User: Which surface of the Flavobacterium DUF4298 domain-containing protein does this 94-residue minibinder cover?

Target: MEKGDSTMTELIKLLELIKSKITADTDLMWTSYNSVEKLIAEIDLNSKLLENNNQQQSLGFFQHLFAPTGTFQEISMQNGWSDEYLKLASEFDTLYENLINKNL

Starting binder: SFAEAVASGDADRVIAEIERLSGIAARRIRGVILRGDEPDLRSLAIHVLRQLFRRAGFSNEEAQEILRNEAEEEIAELLRLFERLREELERQAQ

Here is the predicted structure of the unmutated complex.
């Protein structure tokens, strides 16, 4: 990563923290995902794409999951970590804005 | 409470209460309301209703069934509320 390297590092850390909240027992009832394994696999794939400079599609994927009523908001509410998630979502908004402004 | 905030007529109080219920930051809630895209507004309304049902003691399955089959009037009331909030927010911006 030639631009936004520290921002990308912080985004990867944030995604790892979100992943740590997603356990095999995570309730997905209010999401479009039927399988914790599939959700984790998509996060892992898109995280790897971020690291390998295939950012545009992967940033869109994560922006969708972090949307105000997106998947991460829903699972945080269903599984009891919505207050913590509020802080993580705010952090994502900052990191995302920094990434898109640097890559214009 | 949410009902008290709505009765107050104060847009900032209603938005703060939605933030408390939902965990969605107030700035993001204001953005959804001001942009006014119906699918996003409807998603916000359903999200708020689900949180109100949970606090009233409904299980997740009960809330989902109500939202699928019987909550259109409640959703419509929230959409009308969001329209009033949007009008007030736009007026304040002048």
């Amino acid at each position: 990563m030639e631009k936004g390297d520290s921002t990308m590092t912080e985004l990867i850390k944030l995604l790892e923290l979100i992943k740590s909240k997603i356990t095999a027992d995570t309730d997905l009832m209010w999401t479009s995902y039927n399988s914790v394994e599939k959700l984790i696999a998509e996060i892992d794939l898109n995280s790897k794409l971020l690291e390998n400079n295939n950012q545009q599609q992967s940033l869109g994927f994560f922006q969708h999951l972090f949307a105000p009523t997106g998947t991460f908001q829903e699972i945080s509410m269903q599984n009891g970590w919505s207050d913590e998630y509020l802080k993580l979502a705010s952090e994502f908004d900052t990191l995302y804005e920094n990434l898109i402004n640097k890559n214009l | 409470s949410f009902a008290e905030a709505v009765a107050s007529g104060d847009a900032d109080r209603v938005i703060a209460e939605i933030e408390r219920l939902s965990g969605i930051a107030a700035r993001r809630i204001r953005g959804v309301i001001l942009r006014g895209d119906e699918p996003d507004l409807r998603s916000l309304a359903i999200h708020v209703l689900r949180q109100l049902f949970r606090r009233a003691g409904f299980s997740n399955e009960e809330a989902q069934e109500i939202l699928r089959n019987e909550a259109e009037e409640e959703i419509a009331e929230l959409l009308r509320l969001f329209e009033r909030l949007r009008e007030e927010l736009e007026r304040q911006a002048q």

Reply: The surface in question combines target loops bearing Met29, Trp30 and Pro68 with helices bearing Gln73, Glu74, Gln78 and Asp93. All structures and outcomes here are a model's predictions, plausible but unchecked by experiment. Each candidate modifies the template, meaning the best design so far.

User: The starting binder has no reliable pose, so its contacts are unknown. Does Gln51Leu, in helix 4, weaken or strengthen predicted binding?

Reply: Neither; it's steady. Swapping an amide for a hydrophobic side chain leaves the pose uncertain, and the template stays.

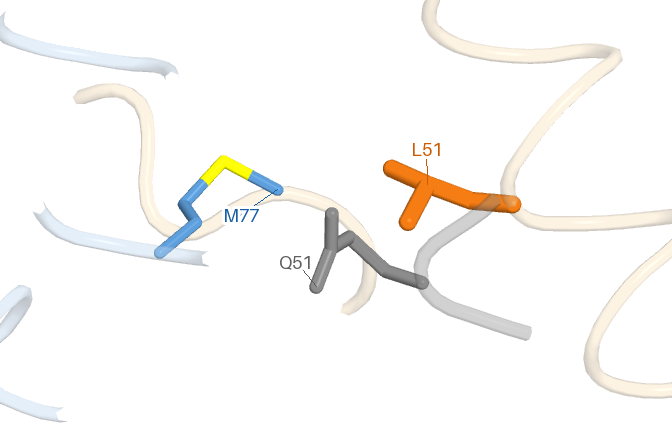
Gln51Leu near target Met77, with the old side chain gray, the new one orange and target residues blue. Only one of the repeated predictions is pictured each time, with dashes for its possible hydrogen bonds; the description keeps to bonds found in a majority of the models.

User: Should Asn60His, in helix 5, be considered a predicted downgrade?

Reply: Yes, a downgrade. Neither version docks convincingly, so contacts cannot explain it.

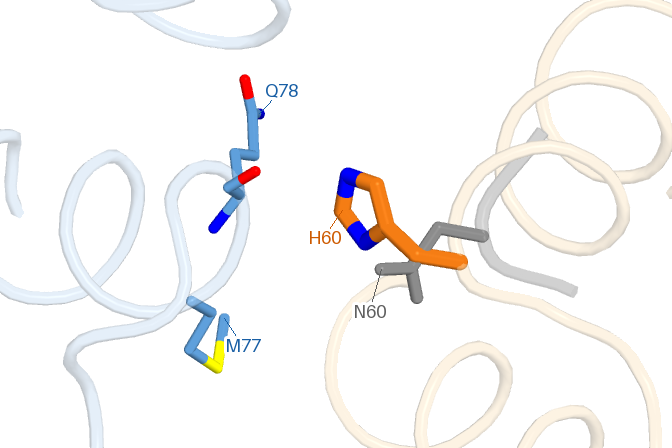
Asn60His near target Met77 and Gln78, with the old binder laid onto the new pose.

User: Determine whether computed binding rises after Gln64Lys, also in helix 5.

Reply: Yes, it rises, and this becomes the template. A credible pose appears, with Lys64 against target Met29 and Trp30. Its long aliphatic stem may suit those hydrophobic side chains.

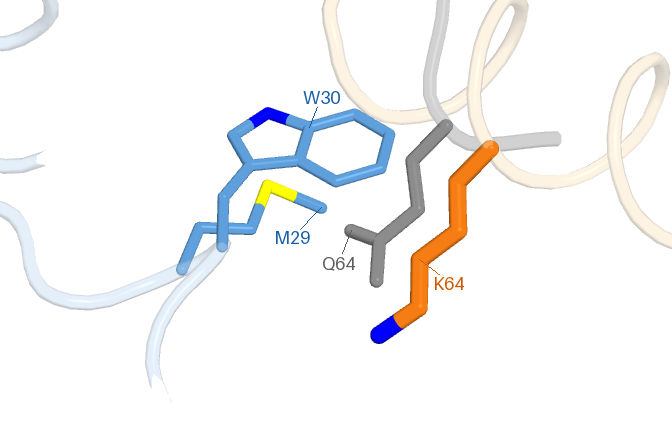
Gln64Lys with target Met29 and Trp30.

User: Neighbouring Ala63 only grazes target Trp30. True or false: Ala63Ile strengthens predicted binding.

Reply: True, it improves, and the substitution is kept. Ile63 rests against Trp30, probably covering more of the ring. That apparently outweighs losing binder Asn60's hydrogen bond to target Gln78 and binder Glu61's contact with target Met29.

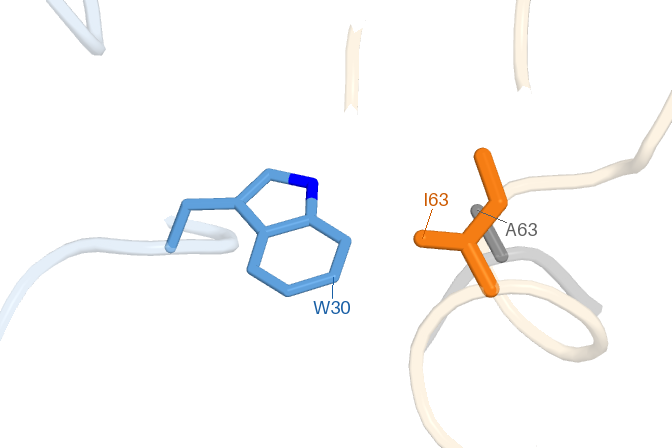
Ala63Ile with target Trp30.

User: Arg28, in helix 3, hydrogen-bonds to the target's Phe66 backbone, lies against Pro68, Ala89 and Asp93, and salt-bridges Asp93. Does Arg28Lys compromise modelled binding?

Reply: Yes, it compromises it. Lysine retains Pro68 and the salt bridge but loses the backbone bond and other packing, suggesting that charge alone cannot replace arginine's guanidinium group. Elsewhere, binder Arg54 gains a hydrogen bond to target Gln78, while Lys64 leaves target Met29.

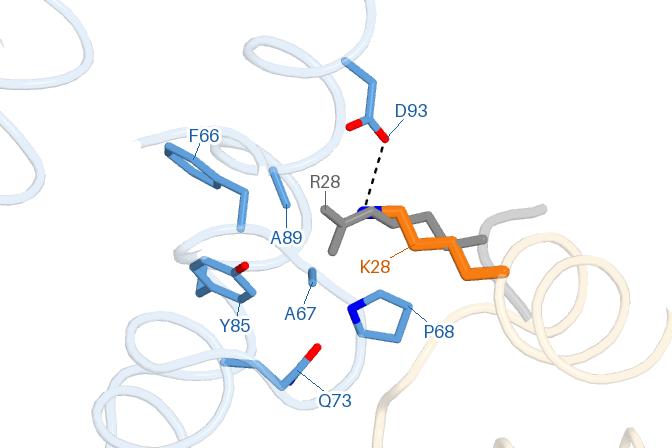
Arg28Lys with target Phe66, Pro68, Ala89 and Asp93.

User: His47, in helix 4, touches target Thr69 and Met77 and hydrogen-bonds to Glu74; Asn60 touches target Met29 and Trp30. Do His47Tyr and Asn60Asp together undermine the template's predicted binding?

Reply: No, they build on it, and both carry forward. Tyr47 lies along target Thr69, Gln73 and Glu74, giving up Met77 and the Glu74 bond. Asp60 keeps its packing and hydrogen-bonds to target Gln78. Either the broader ring or the carboxylate could be responsible.

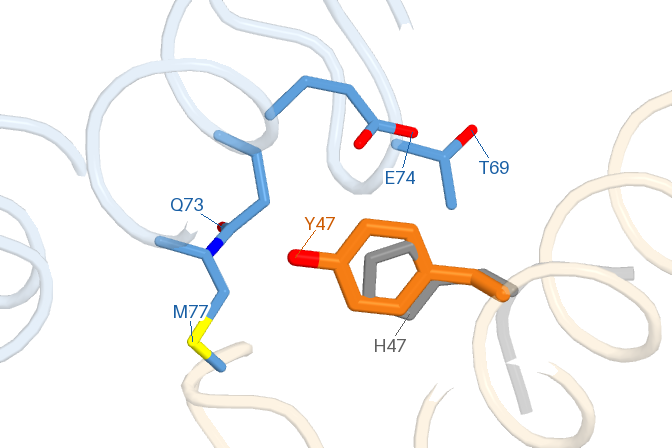
His47Tyr with target Thr69, Gln73, Glu74 and Met77.

User: Lys64 sits against target Met29 and Trp30. Does the reversal, Lys64Gln, weaken or strengthen expected binding?

Reply: Neither; it's steady, and the template keeps lysine. Glutamine touches the same pair, so the charge seems dispensable now, perhaps because the intervening substitutions hold the pose.

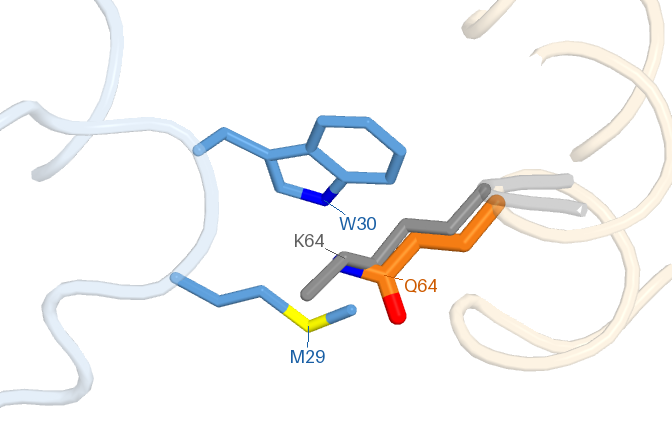
Lys64Gln with target Met29 and Trp30.

User: In a binder loop, Gly23 brushes target Gln73, Met77 and Leu86, and Ala25 brushes Leu86. Is Gly23Tyr with Ala25Met a predicted downgrade?

Reply: Yes, a severe one, with no dependable pose left. The loop may lack room for bulk, though neither substitution can be blamed individually.

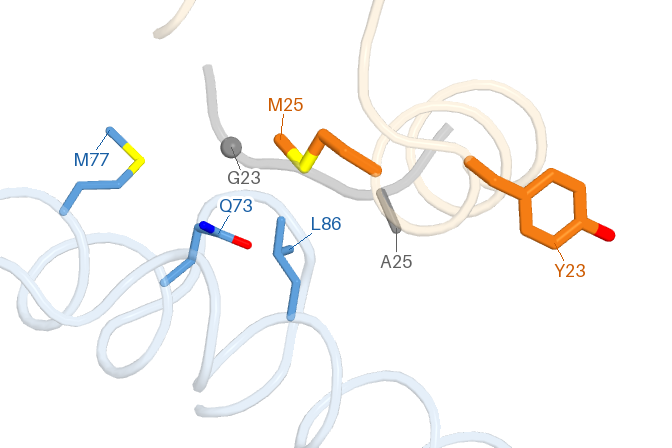
Gly23Tyr and Ala25Met with target Gln73, Met77 and Leu86.

User: Arg28 engages target Phe66, Pro68 and Asp93, while Glu61, in helix 5, hardly reaches target Met29. Determine whether modelled binding rises after Arg28Trp with Glu61Arg.

Reply: No, it falls sharply, and docking becomes uncertain. Tryptophan cannot form the salt bridge, a likely cause, but the charge reversal at 61 may contribute.

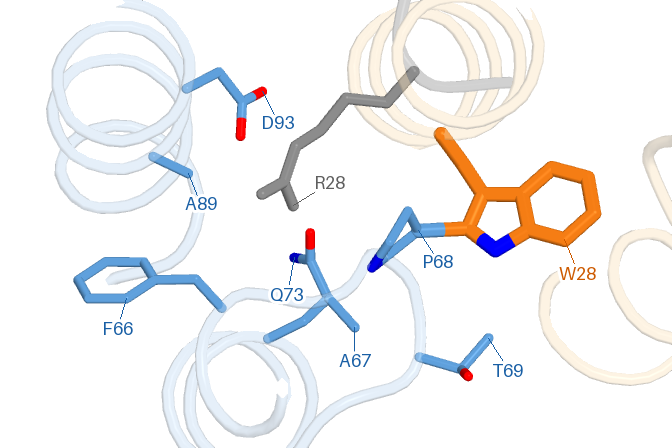
Arg28Trp with target Phe66, Pro68 and Asp93.

User: Ala25 just skims target Leu86. True or false: Ala25Gly strengthens computed binding.

Reply: True, it improves, giving a new template. Gly25 still only skims Leu86, but the backbone of binder Ser22 gains a hydrogen bond to target Gln73. Glycine's flexibility may let the loop settle.

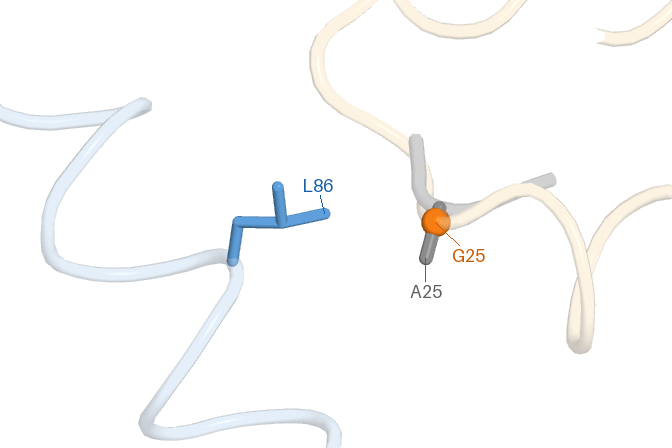
Ala25Gly with target Leu86.

User: Ser22 makes that backbone bond from helix 2. Does Ser22Gln compromise predicted binding?

Reply: Yes, badly. Gln22 makes only glancing contact with target Gln73, Met77 and Ser82. The backbone bond disappears, as does a hydrogen bond the template makes to Gln73 through Tyr47, which now leans on Met77. The longer side chain probably disturbs the local fit.

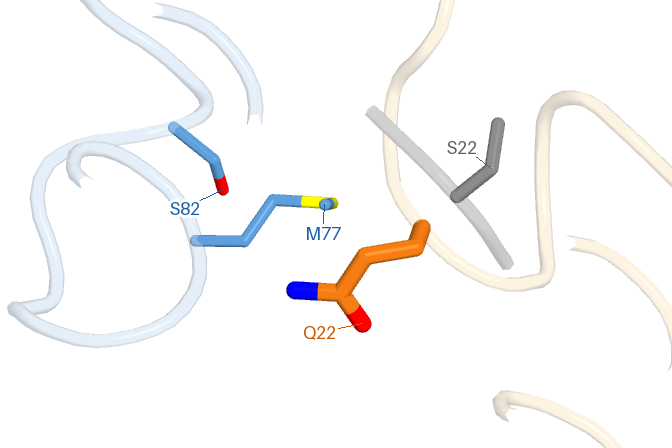
Ser22Gln with target Met77 and Ser82.

User: Loop residue Ile24 nestles against target Pro68 and Gln73; Arg54, in helix 4, hydrogen-bonds to target Gln78. Does Ile24Tyr with Arg54Val undermine the modelled interface?

Reply: Yes, heavily, and no clear pose survives. Tyrosine may crowd the site, and valine's side chain cannot hydrogen-bond; either could matter.

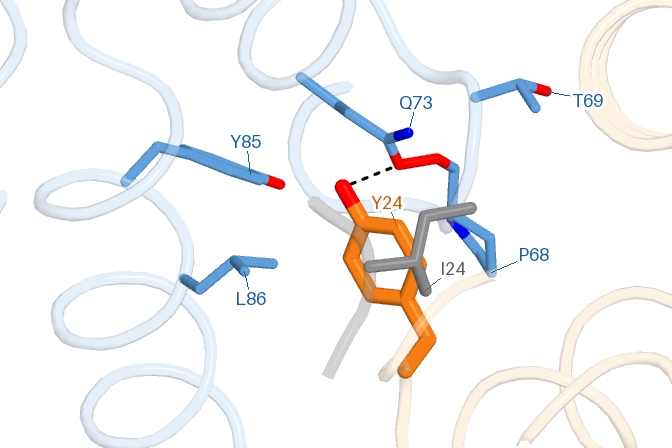
Ile24Tyr with target Pro68, Gln73 and Tyr85.

User: Glu19, in helix 2, grazes target Leu86, and Arg28 still holds target Phe66, Pro68 and Asp93. Does Glu19Gln with Arg28Gln weaken or strengthen expected binding?

Reply: It weakens it greatly, leaving the placement unresolved. Glutamine is shorter than arginine and uncharged, so position 28 is the likelier culprit.

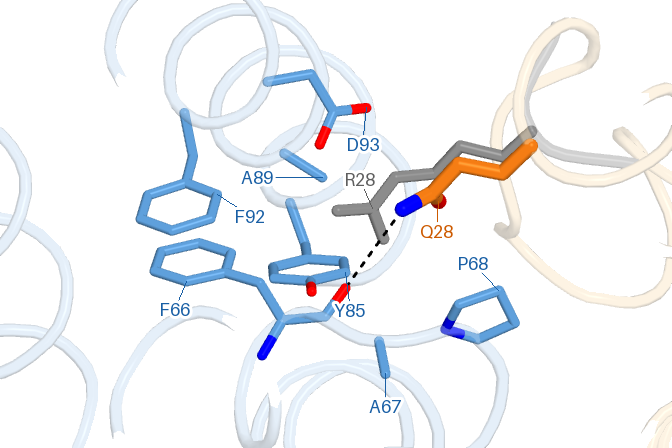
Arg28Gln with target Phe66, Pro68 and Asp93.

User: Starting from those same contacts, is Glu19Gly with Arg28Tyr a predicted downgrade?

Reply: Yes, a large one, again without a trustworthy pose. Tyrosine offers target Asp93 no positive charge, and glycine may also loosen helix 2.

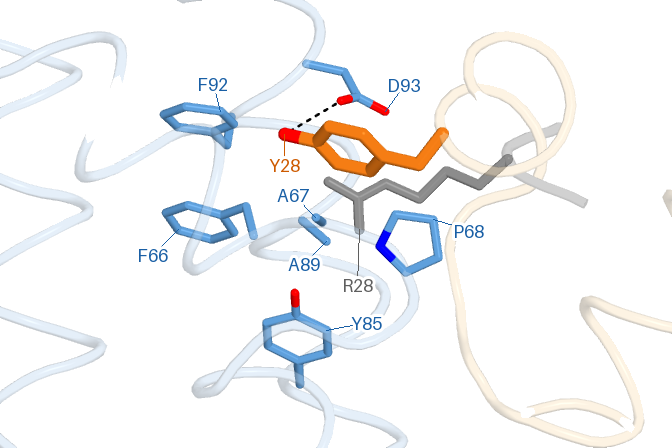
Arg28Tyr with target Phe66, Pro68 and Asp93.

User: In helix 4, Arg50 lies on target Trp30 and salt-bridges Glu74, while Gln51 lightly touches target Met77. Determine whether computed binding rises after Arg50Glu with Gln51Thr.

Reply: No, it falls steeply, and the candidate cannot be reliably placed. Glutamate probably repels Glu74, although losing Gln51 could also hurt.

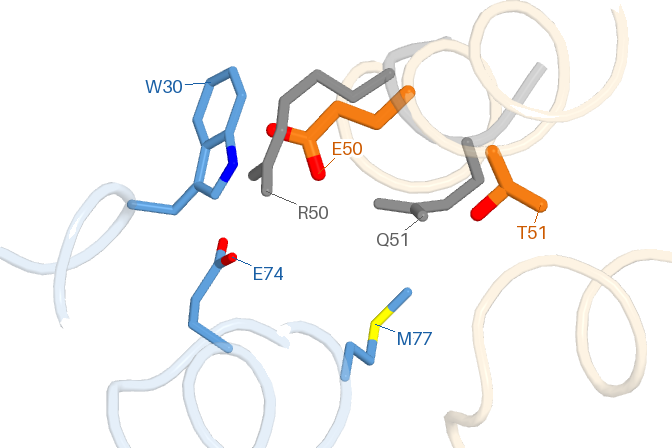
Arg50Glu and Gln51Thr with target Trp30, Glu74 and Met77.

User: Glu19 scarcely meets target Leu86. True or false: Glu19Leu strengthens predicted binding.

Reply: False; it is essentially unchanged, and the template stays. Leucine's contact with Leu86 is equally marginal, suggesting a peripheral position whose charge matters little.

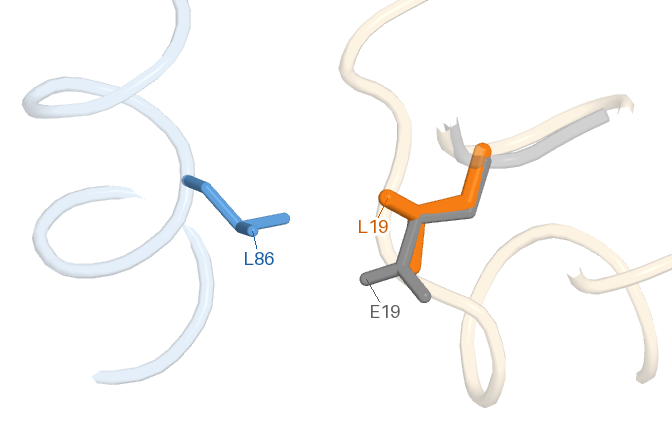
Glu19Leu with target Leu86.

User: Gln51 has only its faint contact with target Met77. Does Gln51Ser compromise modelled binding?

Reply: Yes, severely. Ser51 makes no consistent contact, and binder Ser22 and Tyr47 lose their hydrogen bonds to target Gln73. Tyr47 bonds instead to target Glu74 and the Thr69 backbone, while binder Ser43 meets Thr69. Gln51's own contact doesn't explain the drop; it may support the arrangement indirectly.

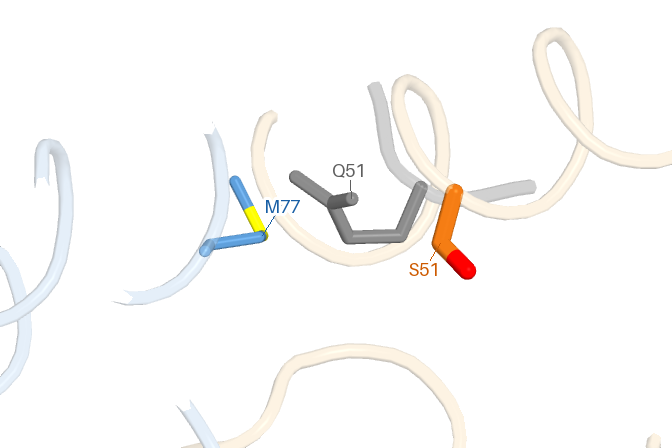
Gln51Ser with target Met77.

User: Which design comes out best, and what does this target want?

Reply: The best carries Ala25Gly, His47Tyr, Asn60Asp, Ala63Ile and Gln64Lys. It has a confidently modelled interface and is predicted to bind far better than the start.

Final binder: SFAEAVASGDADRVIAEIERLSGIGARRIRGVILRGDEPDLRSLAIYVLRQLFRRAGFSDEEIKEILRNEAEEEIAELLRLFERLREELERQAQ

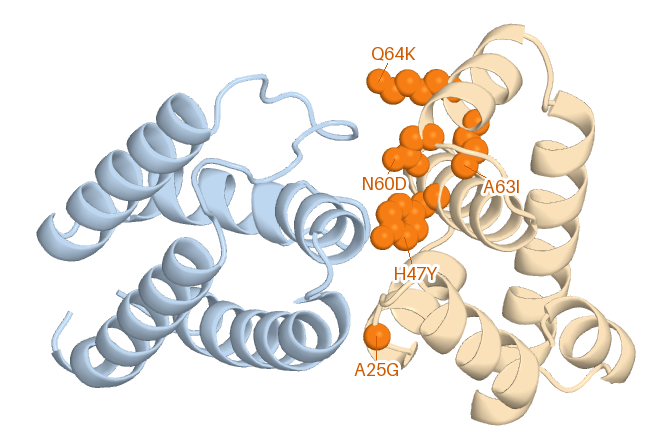
The final complex, with the target pale blue, the binder pale orange and changed side chains as orange spheres.

The predictions favor arginine at binder position 28, reaching the target's Asp93 and Phe66 backbone, with hydrophobic Ile24 and Val32 joining it around target Pro68. Target Trp30 suits aliphatic packing from binder Ile63, Leu67 and Lys64, although glutamine also serves at 64 once the other helix 5 substitutions and Tyr47 are present.

For polar partners, they favor binder Arg50 opposite target Glu74, and Arg54 and Asp60 hydrogen-bonding to target Gln78, even with Asp60 near the like-charged target Asp27. Target Gln73 takes hydrogen bonds from the binder's aromatic Tyr47 and its backbone at 22 and 23, where small residues, along with glycine at 25, appear to fit best.

They argue against replacing Arg28, enlarging Ser22 or shortening Gln51 to serine. Bulkier residues at 23 to 25, an acid at 50 and valine at 54 also look risky, though that evidence comes only from paired substitutions.